The target was a YdhG-like domain-containing protein from Nocardioidaceae. Its binding site combined the face of several strands with the loops around them, some rich in glycine and serine.

Target sequence: MSDPVMDYLAGVEPAKRALIEHYYDLVLELFPEAVPGTKYAMACYTLRGKGLVSVMATKAGLSVIPFSGSLNAQVAGDFEVSEGGGSLYCTVERPLPDEAFAELVRLRAAQIG

The starting design was a helical minibinder of 79 residues: NRDEEFRRKYEEILRALGALIRDPGMADIDRQRARVLRDFALQQIREPPGSPEAIAEVIAIIESALRILVEEIAARAAQ

Co-folded model of the target and the binder:
Amino acid sequence: MSDPVMDYLAGVEPAKRALIEHYYDLVLELFPEAVPGTKYAMACYTLRGKGLVSVMATKAGLSVIPFSGSLNAQVAGDFEVSEGGGSLYCTVERPLPDEAFAELVRLRAAQIG
Amino acid sequence: NRDEEFRRKYEEILRALGALIRDPGMADIDRQRARVLRDFALQQIREPPGSPEAIAEVIAIIESALRILVEEIAARAAQ
Repeated sequence: MSDPVMDYLAGVEPAKRALIEHYYDLVLELFPEAVPGTKYAMACYTLRGKGLVSVMATKAGLSVIPFSGSLNAQVAGDFEVSEGGGSLYCTVERPLPDEAFAELVRLRAAQIG
Repeated sequence: NRDEEFRRKYEEILRALGALIRDPGMADIDRQRARVLRDFALQQIREPPGSPEAIAEVIAIIESALRILVEEIAARAAQ
């Protein structure tokens, strides 16, 4: 009952929820030990107590937040990244490719150690 | 100049969070989310990481979380 990711997703629009669930399935394929939690007041997956990645619904689509300002630009291609680099923006209609998302998660996991 | 830029960004972050925390109409959950972010920002100002690159990383994450919080508050107010 205390799964903050499941709690967050319950209020997310179905199409966005499905895409976020897909990305978190990829997280668990890569890092089966990853655990749902809350960091910076955002539902996310954590690895060894640190924020691994958060995928959040926005008005425009989705925001991918790897808890680092330097990683999104490495995988974004022509997807938009926020000033400072903390958010990568995509949509249900044009999602971040699975390979780019997986690479992002691996890069963040390497920072965590 | 980088130190001045970091200070300005933290001042803007703290001002925005303070406004949310002090708003008597703010839902309890959103006020608590703002407090979590404010407390973390203050900790990082007090004991910053040892490089400008690491400071920039922390600011980027706080800005991302604040942007999400503000957007969700606005969305609930429109309902």

Binder helix 2 lay against target loop residues Y40 and A41. Helix 3 crossed the target's strand residues M42, M56, I65 and Y89 and reached the loops bearing F67 to S70 and G84 to S87. All structures and binding effects described here were predicted computationally, not measured in a laboratory. Each variant was made from the best design so far, the incumbent, and compared with it.

## Variant 1: I61→S and S64→N

In helix 3, I61 rested against target Y40 and F67, while S64 touched target I65 and hydrogen-bonded to S87. Swapping both weakened the modelled interaction. The variant could not be placed reliably on the target. Losing a hydrophobic side chain beside two aromatic rings may have contributed, though neither swap was tested alone.

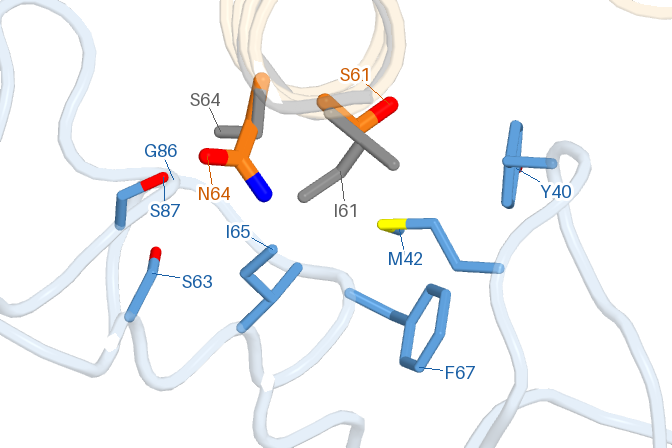
I61→S and S64→N laid onto the incumbent's pose near target Y40, I65, F67 and S87, with old side chains gray, new ones orange and target residues blue. Here and below, any dashes link polar atoms that lie close in one sampled model; some don't hold up in repeat predictions, and the text doesn't count them.

## Variant 2: E57→D and E63→T

Binder E57, in helix 3, hydrogen-bonded to target S68 and S70 and to the backbone of G69 and S70, whereas E63 only grazed target E83. The modelled interaction became much stronger, and this variant became the incumbent. D57 kept contact with S68 and the bond to the G69 backbone, T63 had no lasting partner, and binder I62 now reached target Y40. The shorter acid may have let the helix settle more favorably, but either swap could have supplied the gain.

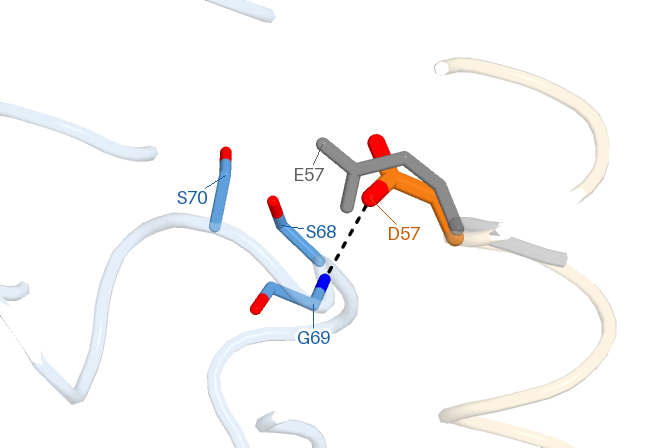
E57→D beside target S68, G69 and S70.

## Variant 3: D57→N and I61→L

These swaps replaced D57, which engaged target S68 and G69, and I61, which met target Y40, F67 and S68. The result was a far weaker modelled interaction. No dependable binding geometry emerged. Both swaps roughly preserved size, suggesting that the charge at 57, the branching at 61, or both mattered.

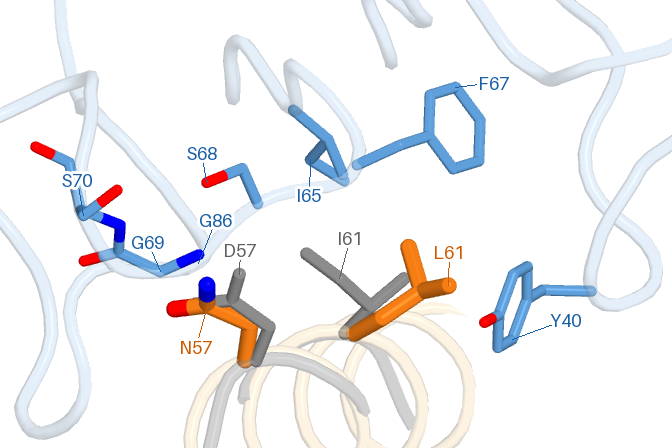
D57→N and I61→L overlaid on the incumbent's pose, with target Y40, F67, S68 and G69.

## Variant 4: F40→W and D57→E

Binder F40, in helix 2, leaned on target Y40, and D57 bonded to the target's G69 backbone. With both enlarged, the modelled interaction weakened sharply. The binder's placement was uncertain. Restoring glutamate may have undone the earlier gain, or the bulky tryptophan may have crowded Y40.

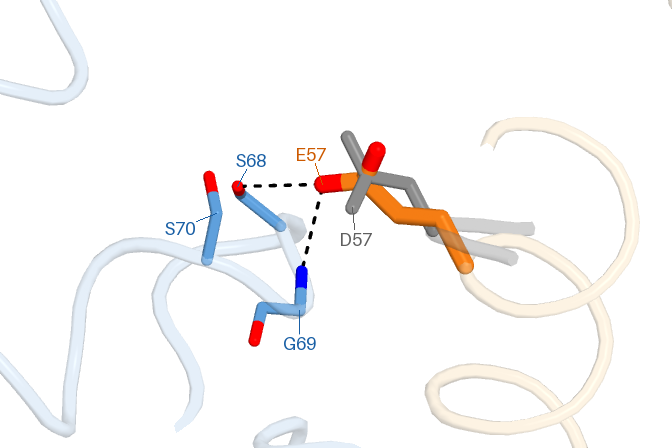
D57→E next to target S68, G69 and S70.

## Variant 5: D57→Y and A60→L

D57 sat at target S68 and G69, and A60, one helical turn along, touched target G84. The modelled interaction was much weaker after these swaps. New contacts could not be assigned, but both larger side chains would have faced loops where close approach to the backbone probably left little room.

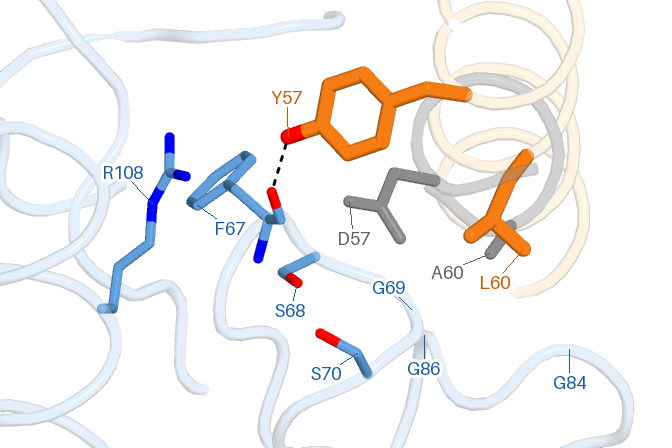
D57→Y and A60→L near target S68, G69, G84 and G86.

## Variant 6: R33→E

In helix 2, R33 lay against target A41. This single charge reversal greatly weakened the modelled interaction. The prediction no longer settled on a bound arrangement. Arginine's reach or positive charge may have mattered, although its contact with an alanine did not explain so large an effect.

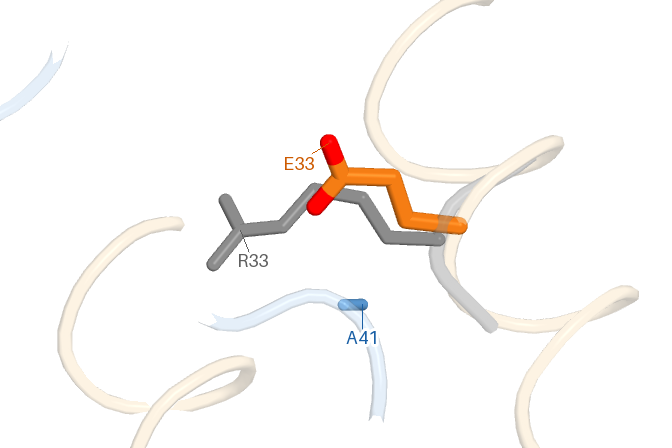
R33→E superimposed on the incumbent's pose beside target A41.

## Variant 7: D57→H and R67→H

Both helix 3 residues formed hydrogen bonds, D57 with the target's G69 backbone and R67 with target Y89. The paired histidines gave a weaker modelled interaction. H57 retained the backbone bond and touched G69 and S70, while H67 made no persistent contact. Histidine was plausibly too short to reach Y89, though losing the acid could also have contributed.

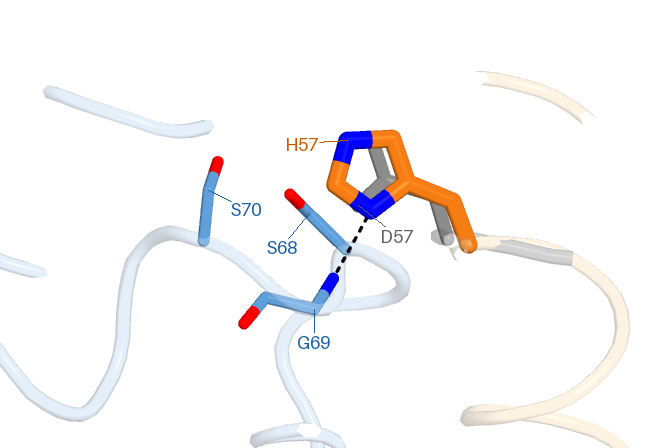
D57→H alongside target S68, G69 and S70.

## Variant 8: A60→E and A75→R

A60 contacted target G84, while A75, near the end of helix 3, had no regular partner. The modelled interaction lost much of its strength. No trustworthy complex was predicted. A long, charged side chain against the glycine-rich loop seemed the likelier cause.

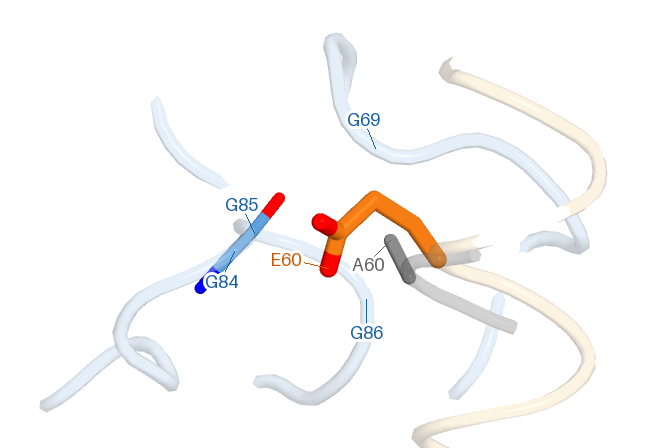
A60→E with target G69, G84, G85 and G86.

## Variant 9: A54→S and A60→E

Here the swap of A60, opposite target G84, was paired with one at A54, a helix 3 residue without sustained target contact. Again the modelled interaction was far weaker. The binding mode remained unresolved. Glutamate at 60 was common to this variant and the previous one, which implicated it without isolating it.

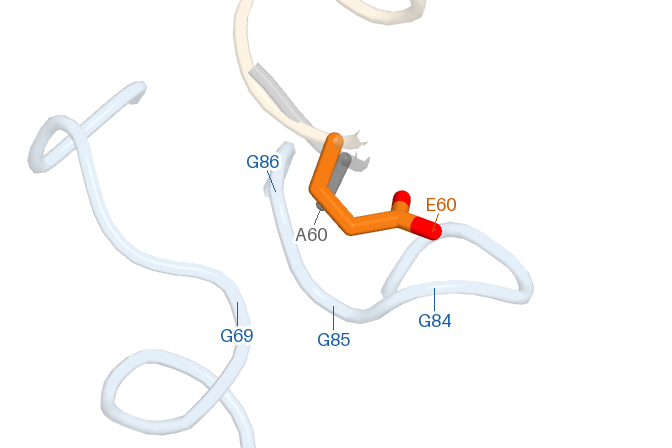
A60→E near target G69 and the G84 to G86 loop.

## Variant 10: D57→P and I61→V

D57 met target S68 and G69, and I61 lay against target Y40, F67 and S68. A large weakening of the modelled interaction followed. The contacts could not be read with confidence. Proline lacks a hydrogen-bonding side chain and can distort a helix, so it may have disturbed the loop contact, while valine offered less hydrophobic surface.

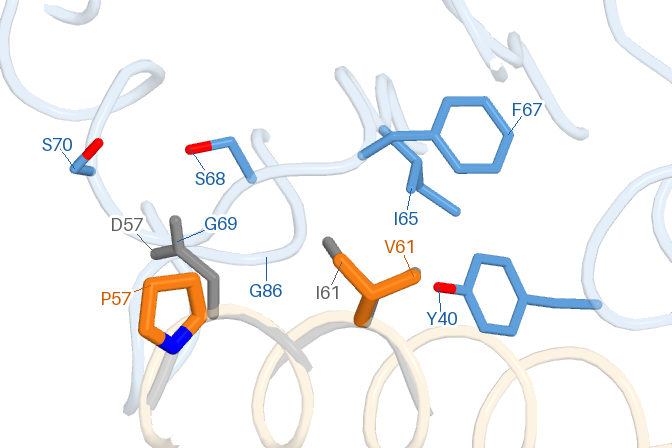
D57→P and I61→V among target Y40, F67, S68 and G69.

## Variant 11: A60→Y and R67→L

Before these swaps, A60 abutted target G84 and R67 bonded to target Y89. The modelled interaction came out much weaker. The binder had no well-defined position. Tyrosine probably needed more space than the loop allowed, and leucine could not replace arginine's hydrogen bond.

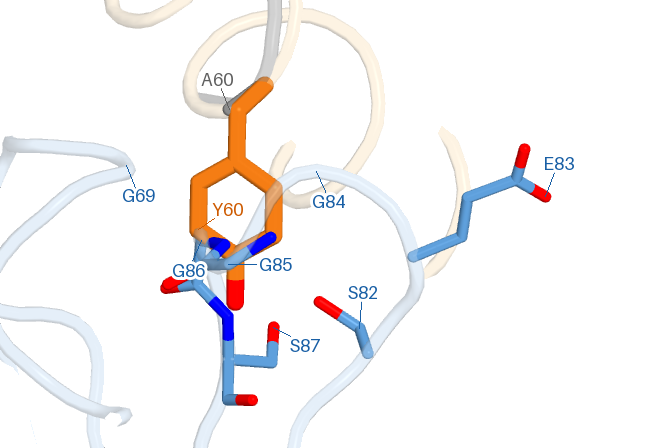
A60→Y laid onto the incumbent's pose beside target G69 and S82 to S87.

## Variant 12: R67→V and E71→H

R67 bonded to target Y89, and E71, a turn further along helix 3, touched target T58 and hydrogen-bonded to the K59 backbone. Replacing them made the modelled interaction weaker. V67 had no consistent partner, and H71 kept only the T58 contact. The loss of both hydrogen bonds offered a reasonable explanation.

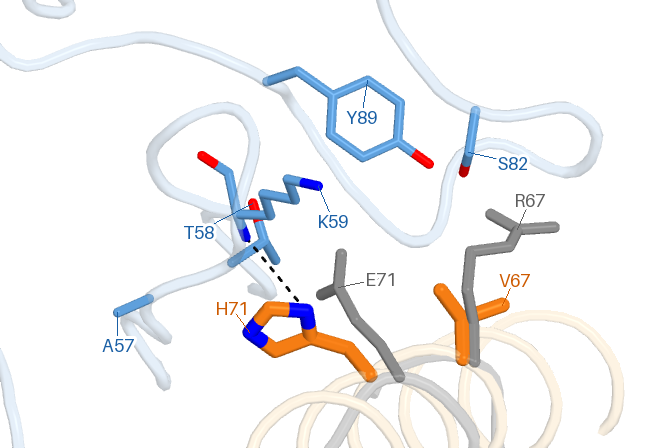
R67→V and E71→H with target T58, K59 and Y89.

## Variant 13: I29→F and A75→R

Neither I29 in helix 2 nor A75 in helix 3 maintained contact with the target. The modelled interaction nevertheless weakened. Both new side chains also stayed out of the interface, so the contacts did not explain the result.

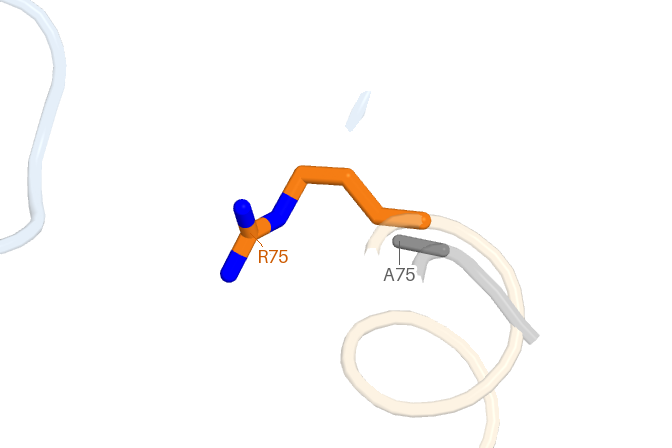
A75→R, with no target residue close enough to be drawn.

## Variant 14: A16→V and T63→I

A16 in helix 1 and T63 in helix 3 both lacked stable target contacts. The modelled interaction grew stronger, and both swaps were carried forward in a new incumbent. Neither V16 nor I63 engaged the target, and binder R33 lost its contact with target A41. The larger hydrophobic residues may have stabilized the binder itself, but the contacts gave no explanation.

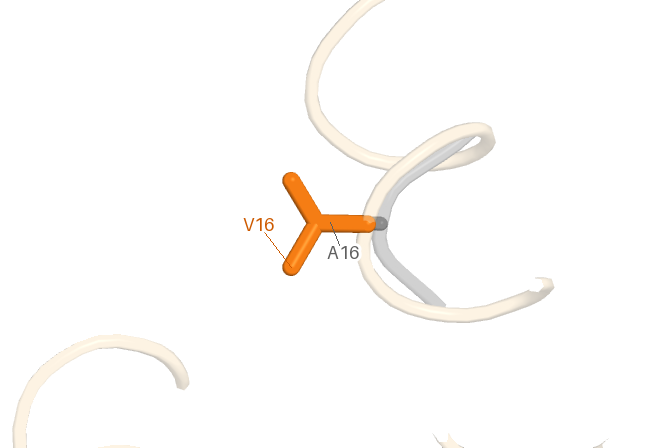
A16→V, with no target residue near enough to show.

## Variant 15: L37→K and I61→L

L37 in helix 2 touched target Y40 and A41, while I61 now nestled among target Y40, I65, F67, S68 and G86. These swaps left the modelled interaction far weaker. No reliable placement was found. Lysine may have brought charge into a hydrophobic contact, and leucine may have fitted poorly at 61, consistent with variant 3.

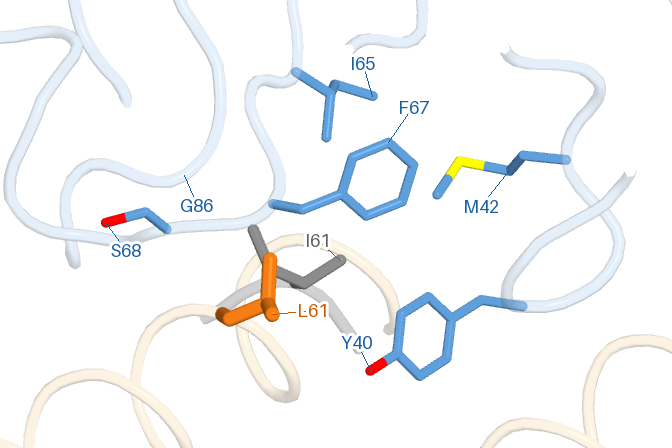
I61→L among target Y40, I65, F67, S68 and G86.

## Variant 16: E72→A

E72 in helix 3 only brushed target Y8, M56 and A57. The modelled interaction was essentially unchanged, and the incumbent was retained. A72 made no lasting contact, suggesting that the glutamate's marginal contacts had added little.

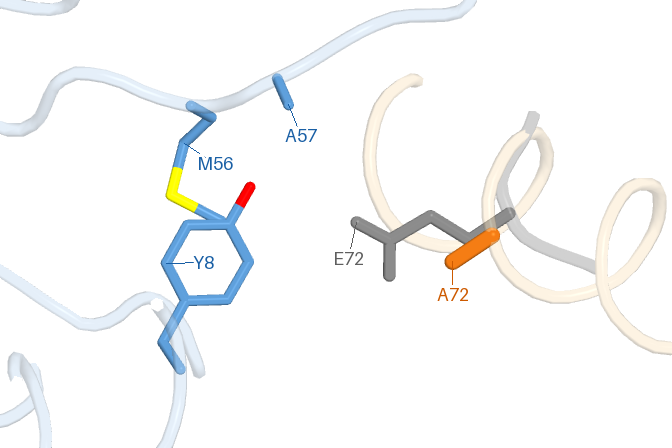
E72→A near target Y8, M56 and A57.

## Variant 17: F40→I

The ring of binder F40 rested on target Y40. Isoleucine strengthened the modelled interaction, making this variant the incumbent. I40 still met Y40, binder R33 regained target A41, and binder I61 lost its contact with target I65. An aromatic ring was evidently unnecessary, and the more compact side chain may have seated helix 2 better.

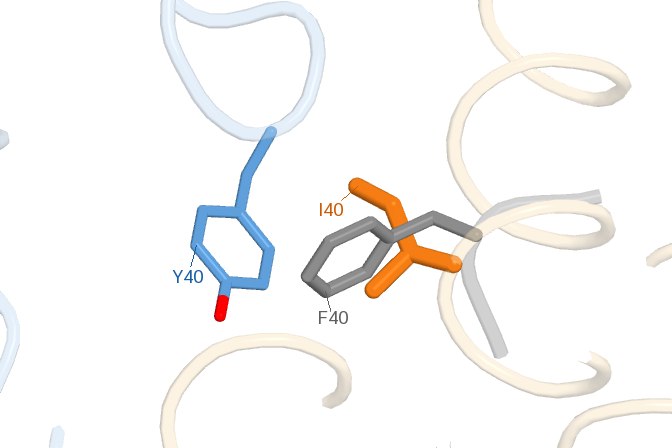
Binder F40→I against target Y40.

## Variant 18: I61→V and S64→N

I61 contacted target Y40, F67 and S68, while S64 touched target I65 and bonded to S87. The modelled interaction became much weaker. V61 kept the same partners, but N64 exchanged both of serine's for target G86, and binder E71 lost its hold on target T58 and K59. Asparagine may have displaced helix 3, although a cost from the smaller valine could not be excluded.

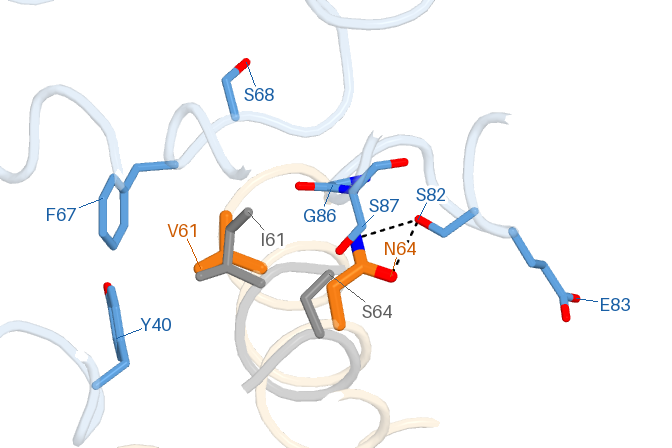
I61→V and S64→N with target Y40, F67, G86 and S87.

## The final design and what the predictions favored

Variant 17 was the best overall, with a far stronger modelled interaction than the start. It carried A16→V, F40→I, E57→D and E63→I, the last by way of threonine.

Final sequence: NRDEEFRRKYEEILRVLGALIRDPGMADIDRQRARVLRDIALQQIREPPGSPEAIADVIAIIISALRILVEEIAARAAQ

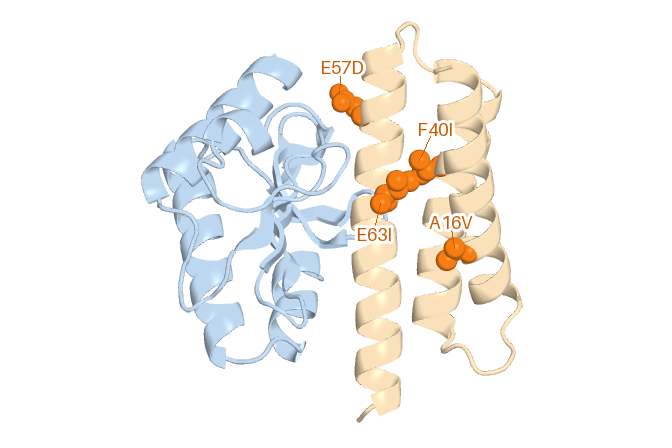
The final complex, with the target pale blue, the binder pale orange and side chains that differ from the start as orange spheres.

The predictions favored a hydrophobic cluster around target Y40, formed by binder L37, I40, I61 and I62, with binder A65 and I68 covering target M42 and M56. Isoleucine was preferred to phenylalanine at 40, and arginine strongly to glutamate at 33. Position 72 tolerated alanine. The other preferences were inferred from paired swaps and were less certain.

Along helix 3, the predictions favored short side chains facing the target's glycine- and serine-rich loops: aspartate at 57 for the G69 backbone, alanine at 60 against G84, and serine at 64 for S87. Further along, they favored long polar ones, with binder R67 reaching target Y89 and E71 the K59 backbone. They argued against bulk or charge at 60, asparagine at 64, lysine at 37, shortening R67, and replacing D57 or I61, even with close chemical relatives.